Designing a minibinder for a Nonomuraea dioxygenase family protein

The target is a 2,4'-dihydroxyacetophenone dioxygenase family protein from Nonomuraea.

Target sequence: MHSSAQEELYLTASKVPWVPQGDGIYFKPLRINRRAGSWINLLKVQRAGRVNRHRHLGPVEAYVLEGSWRYLERDWVAKAGDFVFEADNDIHTLEVVGDAEMITLFSIHGPFEYLDDRDNIIGTETADSKLDRYVRHCEQFGIELAPIIF

Starting binder: GVTVNLGLEKPDYKKTVGLDSPEEAKEVALSVIEQVKNEKGVEGLEPKRVIKRKNLEIYRLRFTYKGTRKVMYLIVNLTDRPDLYILMSNLN

The two are predicted to dock like this:
């Protein structure tokens, strides 16, 4: 009987591409779990960049590797070495602070939905949409898929 | 038998086919490869299993459909929640 025992992953992250997400936002996927609908990526956001207002349907963990950012909805600034946890259904707008781009490890447990000013859903990201972006990018640039898809 | 709608005429296409067992997921994936091979207008099919692991297989199919170069990925989930995720796009 195969148990649900997890396959291990060892990854040299420098071999995984930065995949453009648009608007100066790039992600480097480290694990995409289609079964759970979750993913782990490094996120890179250009200087003065923003991840527009959105709601996470599941919890989010983050560890800041470089630079600084804030959620417009909160009164703290996350900087290198800081850890952030947000419960499910959190709505936030990420803004890069200071003169440098930010890089943060995010563990995302479910879809997130971009919202307009009236909280209408105007876009959605899921484990499958991240998978789609990653696979299409690798095909476009002749990059072999890393063993990060589960 | 039942055929899977593959959307070969579209520049982008994706579809998830939920299945009852890992064995069926593998069988349907192989059936899709055969379906593409036999589809009128398909030429030069190059299938390859690009990932093989215990609970996942990914096949890449490169082919020409009615003069348009295409790539299709078959992501075969062999866990206790098996499915087949089909992702296709035009090649540039």
């Amino acid at each position: 009987m195969h148990s649900s025992a997890q396959e291990e992953l060892y990854l040299t992250a420098s071999k995984v591409p930065w995949v453009p997400q648009g608007d100066g936002i790039y992600f480097k996927p480290l694990r995409i779990n289609r079964r759970a609908g979750s993913w782990i990526n490094l996120l890179k956001v250009q200087r003065a960049g923003r991840v527009n207002r959105h709601r996470h349907l599941g919890p989010v963990e983050a560890y800041v590797l470089e630079g600084s950012w804030r959620y417009l909805e909160r009164d703290w600034v996350a900087k290198a070495g800081d850890f952030v946890f947000e419960a499910d259904n959190d709505i936030h707008t990420l803004e890069v602070v200071g003169d440098a781009e930010m890089i943060t490890l995010f563990s995302i447990h479910g879809p997130f939905e971009y919202l307009d000013d009236r909280d209408n859903i105007i876009g959605t990201e899921t484990a499958d949409s991240k998978l789609d972006r990653y696979v299409r990018h690798c095909e476009q640039f002749g990059i072999e898929l890393a063993p990060i898809i589960f | 038998g039942v055929t899977v709608n593959l959307g070969l005429e579209k520049p982008d296409y994706k579809k998830t086919v939920g299945l009852d067992s890992p064995e069926e997921a593998k069988e349907v994936a192989l059936s899709v490869i055969e379906q593409v091979k036999n589809e009128k207008g398909v030429e030069g099919l190059e299938p390859k299993r690009v990932i093989k692991r215990k609970n996942l297989e990914i096949y890449r199919l490169r082919f020409t459909y009615k003069g348009t170069r295409k790539v299709m990925y078959l992501i075969v989930n062999l866990t206790d929640r098996p499915d087949l995720y089909i992702l296709m796009s035009n090649l540039n």

All structures and binding outcomes here are computed, not measured.

When N55Y/R81E/S89W is applied to the starting binder, predicted binding strengthens greatly. In the binder's loops, Asn55 only grazed the target, whereas Tyr55 lies against target Ser4 and Glu7, and Glu81 replaces a like-charge encounter with target Arg35 by a salt bridge. On the fifth strand, Trp89 gives up serine's hydrogen bond to target Arg136 and rests against both that residue and Glu139, whose side-chain carbons offer a surface for a broad ring. Any of these mutations could contribute, and together they become the current lead.

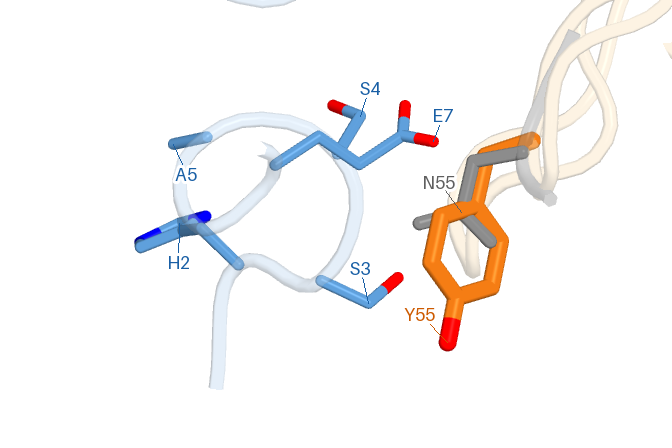
N55Y near target Ser4, Ala5 and Glu7, with the old side chain gray, the new one orange and target residues blue. The close-ups each come from a single predicted structure, whose polar contacts are dashed; a bond that most other predictions lack is treated as absent in the text.

Per the model, I75N/Y85L/W89F severely impairs recognition of the target. No reliable pose emerges, so the new contacts are unknown. In the current lead, binder Ile75 touches target Leu131, while Tyr85 lies against target Arg34, Asp128, Leu131 and Asp132, hydrogen-bonding to the last. A polar residue at 75 and smaller ones at 85 and 89 plausibly cover this helical face poorly.

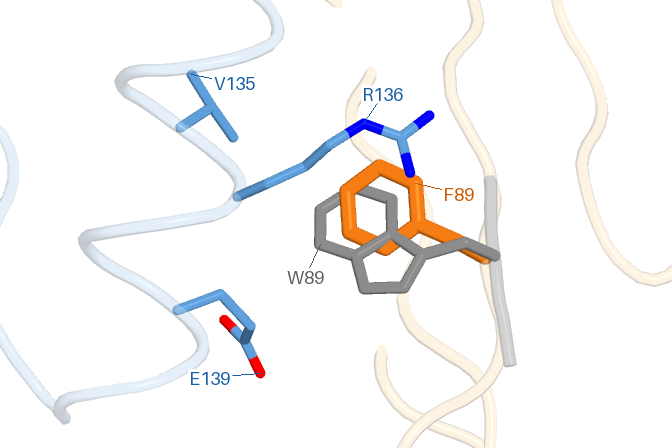
W89F, superimposed on the earlier pose, with target Val135, Arg136 and Glu139.

I75Y/D80W/W89D is a large predicted loss for binding. Binder Tyr75 still reaches target Leu131, but Trp80 makes no lasting contact where aspartate paired with target Arg35. Binder Asp89 forms a salt bridge with target Arg136, while binder Asp12 loses its own. The new charge pair may merely replace an old one, at the cost of tryptophan's broad surface.

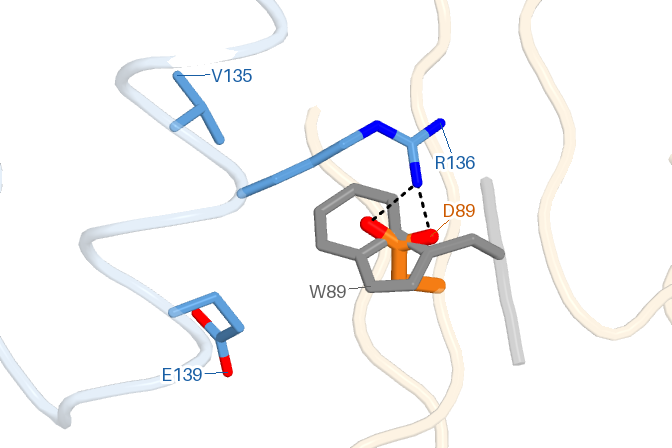
W89D beside target Val135, Arg136 and Glu139.

With I58V/T64K/W89T, predicted affinity falls sharply. On the binder's third strand, the shorter Val58 loses target Leu145, and position 64 stays out of contact. Thr89 hydrogen-bonds to target Arg136 but lacks the ring that spanned it and Glu139. Binder Arg53 also loses its salt bridge to target Glu7, so the effects extend beyond the mutated sites.

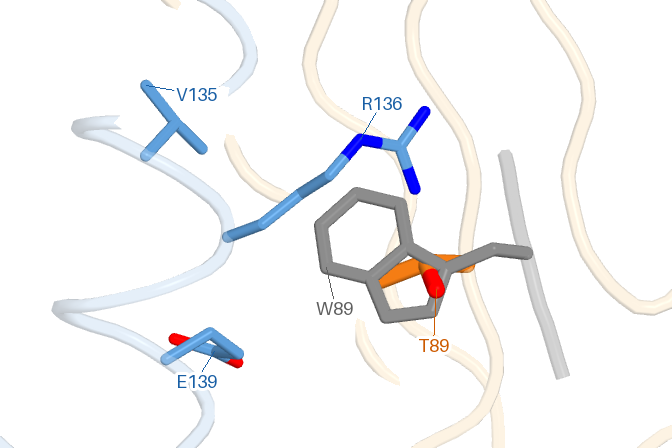
W89T beside target Val135, Arg136 and Glu139.

Modelled binding strength for the Y55L/R62Y/W89S variant is far lower than for the current lead. Binder Leu55 only brushes target Glu7, and Tyr62 trades arginine's salt bridge with target Glu139 for a hydrogen bond and packing. Ser89 recovers its original hydrogen bond to target Arg136. The lost aromatic surface at 55 and 89 may outweigh these polar contacts.

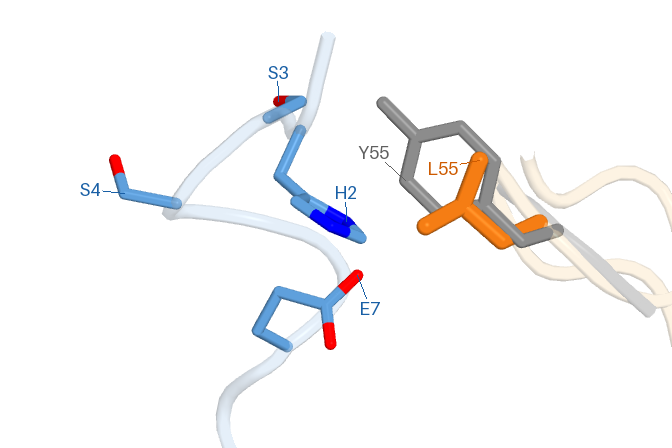
Y55L near target His2, Ser3, Ser4 and Glu7.

When Y73F/Y85V/W89V is applied, the modelled interaction weakens greatly. On the binder's fourth strand, Phe73 still lies against target Val135 and Glu139 but has no hydroxyl to bond with the glutamate. Val85 keeps only a glancing contact with target Arg34, and Val89 reaches only target Arg136. Valine suits a strand, but it seems too short to replace these rings.

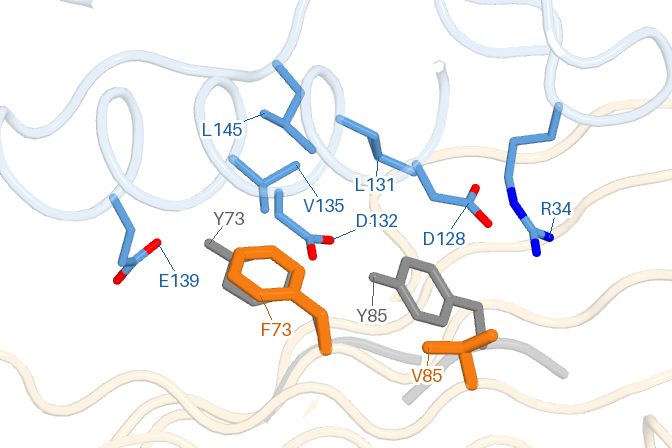
Y73F and Y85V with target Arg34, Leu131, Asp132, Val135 and Glu139.

The model suggests that I58V/Y85V/W89S badly impairs recognition. Every side chain shrinks: binder Val58 loses target Leu145, and Val85 and Ser89 just skim target Arg34 and Arg136, respectively. The salt bridges from binder Asp80 and Glu81 to target Arg35 also disappear, perhaps because the nearby strand no longer holds their loop in place.

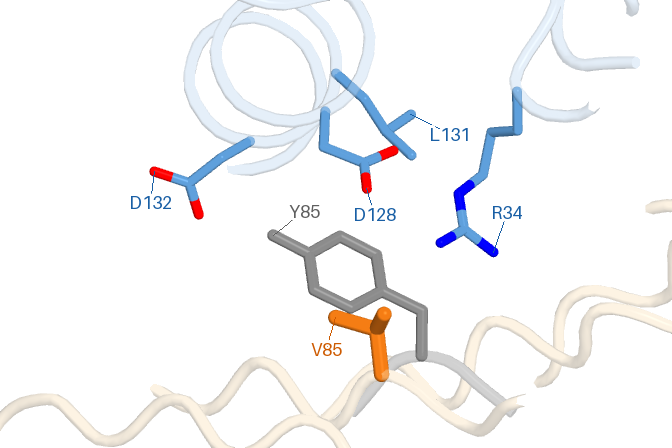
Y85V with target Arg34, Asp128, Leu131 and Asp132.

V71L/Y73N/L91Q is a major loss for computed binding. The binder shifts, and all three positions lose touch with target Glu139. Leu71 grazes target Glu144, Asn73 meets target Leu145, and Gln91 has no steady partner. Binder Asp12 and Lys14 also lose their salt bridges to target Arg136 and Asp132. Asparagine can hydrogen-bond, but probably lacks the reach and surface of Tyr73.

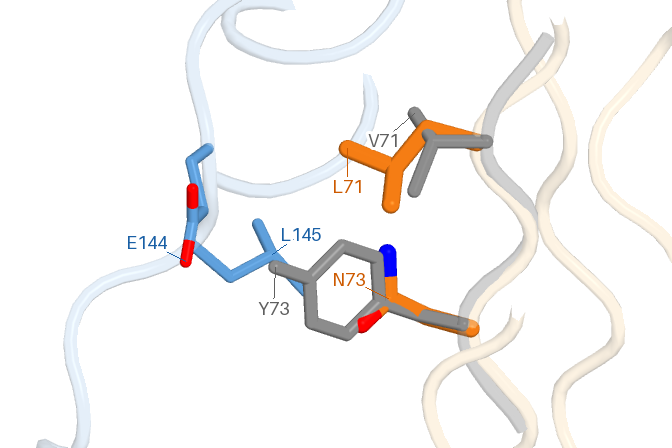
Y73N and V71L near target Glu144 and Leu145, with the old binder superimposed on the new pose.

With K14S/R53T/R62E, expected affinity drops steeply, and the model finds no dependable pose. The mutations remove the binder's positive partners for target Asp132, Glu7 and Glu139, respectively, and Glu62 may repel Glu139. In the current lead, binder Arg53 also lies against target Phe150 and hydrogen-bonds to the backbone of target Glu8 and Pro147, a span threonine is unlikely to match.

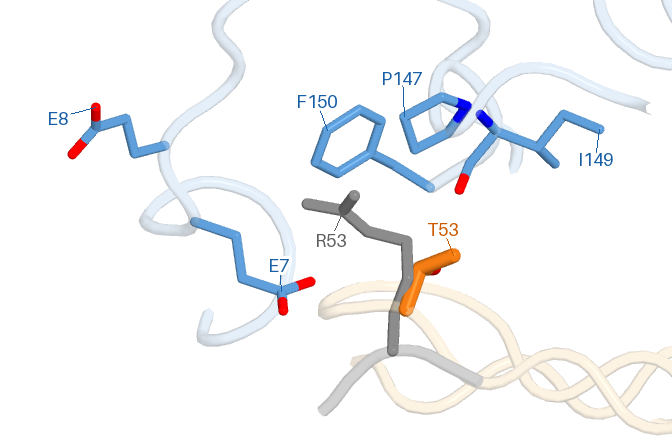
R53T, superimposed on the earlier pose, with target Glu7, Glu8, Pro147 and Phe150.

Predicted binding for the Y73F/Y85K/W89S variant is much weaker than for the current lead. Binder Lys85 forms a salt bridge with target Asp132 but loses tyrosine's wide footprint. In a shifted pose, Phe73 lacks the hydrogen bond to target Glu139, and Ser89 makes no stable contact. Matching a charge does not appear to make up for these losses.

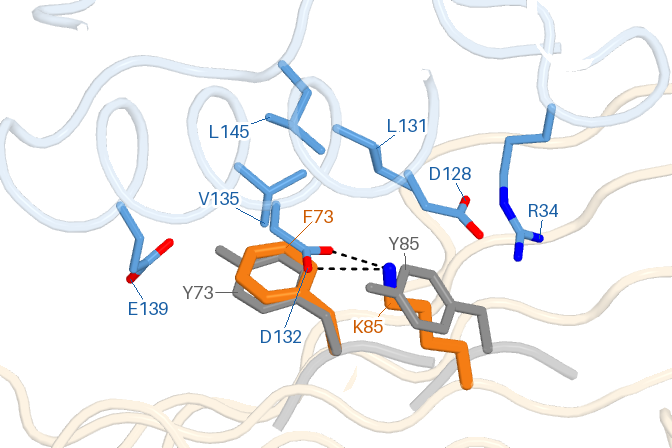
Y85K and Y73F with target Arg34, Leu131, Asp132, Val135 and Glu139.

When R53K/I58V/R62Q is applied, computed binding weakens dramatically, leaving no trustworthy pose. Binder Lys53 keeps the charge but lacks arginine's flat, multipronged hydrogen-bonding group. Gln62 cannot form a salt bridge with target Glu139, and Val58 has less reach toward target Leu145. Even modest substitutions may add up to a large effect.

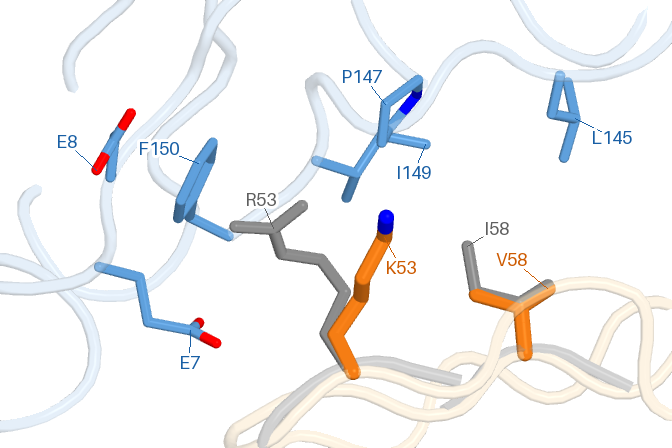
R53K and I58V, superimposed on the earlier pose, with target Glu7, Leu145, Pro147 and Phe150.

Per the model, V50F/R62F/D80M probably leaves recognition about intact. Binder Val50 only grazed target Leu145, whereas Phe50 rests on target Pro147. Phe62 meets target Glu144 and Met80 has no steady partner, giving up salt bridges to target Glu139 and Arg35. The pose shifts, bringing binder Pro11 and Tyr13 against the target helix, so new packing may offset the lost charge pairs. The current lead stays.

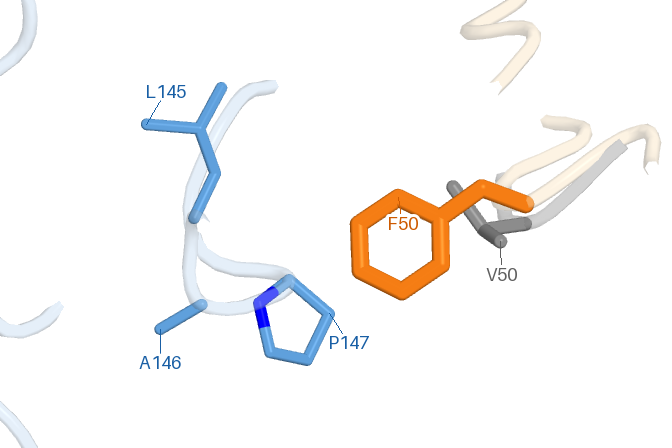
V50F near target Leu145, Ala146 and Pro147, with the old binder superimposed on the new pose.

R62M/Y73A/L91K is a heavy predicted loss for binding, with no credible pose. Binder Met62 cannot supply the salt bridge to target Glu139, and Ala73 removes both the hydrogen bond to it and the ring against target Val135. Leu91 hardly touched Glu139, and lysine there fails to rescue the design. Stripping this glutamate of its polar partners is a plausible cause.

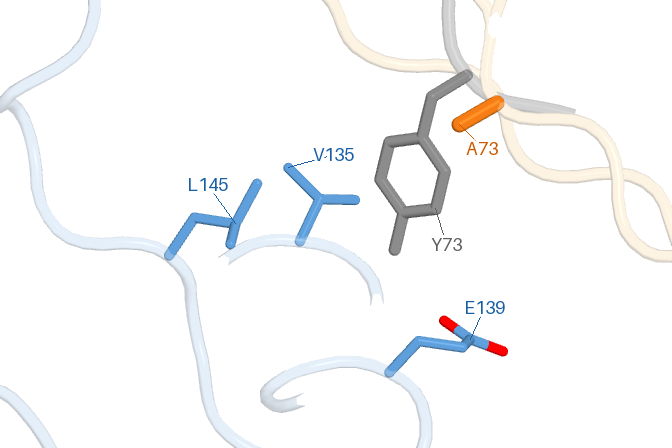
Y73A with target Val135, Glu139 and Leu145.

With R53H/I58T/Y85F, modelled affinity decreases greatly. The binder moves, and none of the new side chains holds a steady contact. His53 is shorter than arginine and mostly neutral, Thr58 is more polar than the isoleucine that met target Leu145, and Phe85 lacks the hydroxyl that bonded to target Asp132. Their separate effects cannot be told apart.

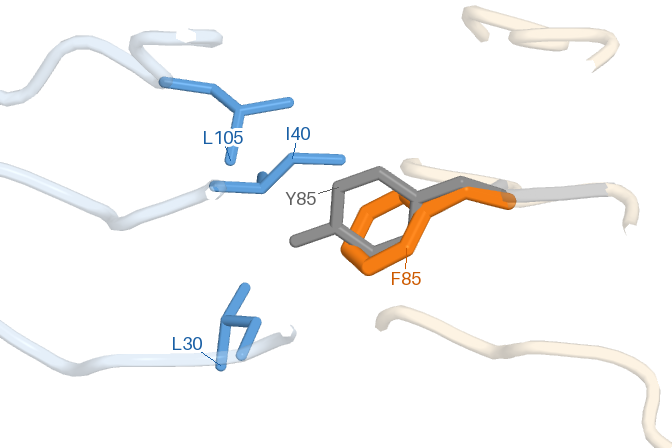
Y85F with target Leu30, Ile40 and Leu105, with the old binder superimposed on the new pose.

Predicted binding strength for the G18P/L45F/D83N variant is higher than for the current lead. Binder positions 18 and 45 make no steady target contact before or after. Asn83 swaps a salt bridge with target Arg34 for a hydrogen bond, and binder Thr16 also bonds to that arginine. Binder Tyr73 gains target Leu145 and Leu87 gains target Val135, while Tyr85 loses target Asp128. The contacts do not clearly explain the gain, which could involve the binder's own fold. This design becomes the current lead.

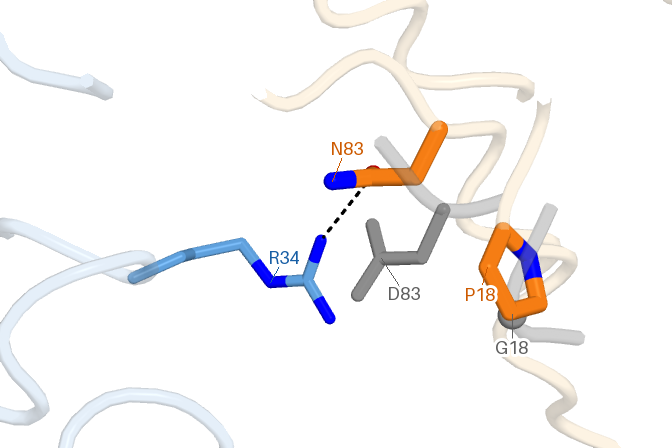
D83N and G18P, shown with target Arg34.

When K40E/I58V/N83D is applied, predicted binding stays about the same. Binder position 40 remains out of contact, and Val58 only brushes target Leu145. Asp83 restores the salt bridge to target Arg34 as binder Thr16 loses its hydrogen bond. This suggests that either residue can serve at 83, and that I58V alone may not explain the earlier losses. The current lead is kept.

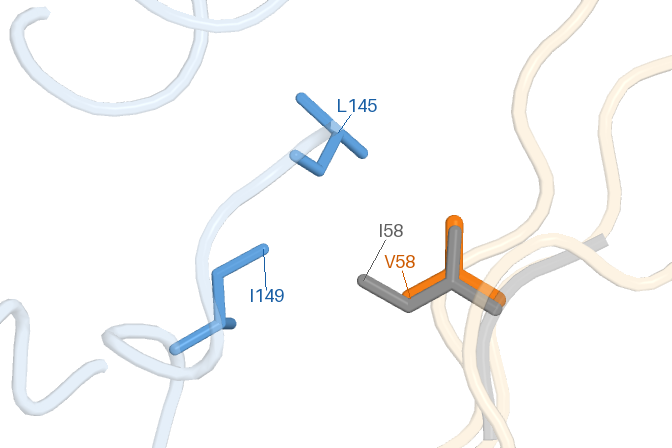
I58V beside target Leu145 and Ile149.

The best design carries G18P/L45F/N55Y/R81E/D83N/S89W. It has a confidently modelled interface and is predicted to bind far better than the starting binder.

Final binder: GVTVNLGLEKPDYKKTVPLDSPEEAKEVALSVIEQVKNEKGVEGFEPKRVIKRKYLEIYRLRFTYKGTRKVMYLIVNLTDEPNLYILMWNLN

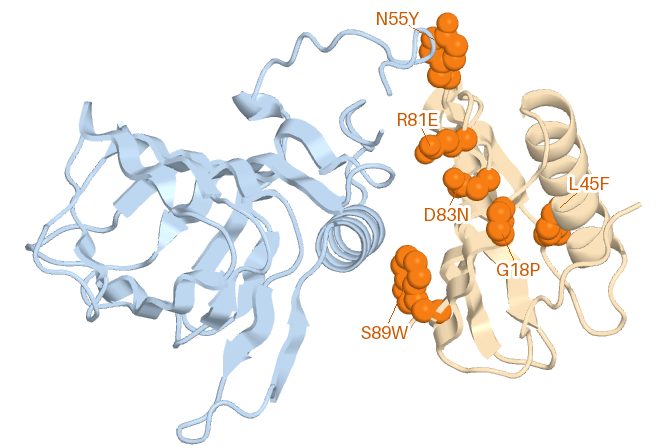
The whole final complex, with the target pale blue, the binder pale orange and side chains that differ from the start as orange spheres.

The predictions favor large aromatic side chains against the target helix running from Asp128 to Glu139. Binder Trp89 covers target Val135, Arg136 and Glu139, while Tyr73 and Tyr85 combine packing with hydrogen bonds to target Glu139 and Asp132. Near the target's termini, they favor binder Tyr55 and the long, positive Arg53, with nonpolar residues facing target Leu145 and Ile149. Around the edges, they favor an acidic binder loop at 80 and 81 facing target Arg35, asparagine or aspartate at 83 facing target Arg34, and Asp12, Lys14 and Arg62 opposite complementary charges, though several of these salt bridges can be traded for packing in a shifted pose.

The predictions argue against shrinking binder positions 73, 85 and 89, replacing Arg53, or giving up a ring merely to gain a charge pair. Because mutations always came in groups, these preferences are inferences from the pattern across designs.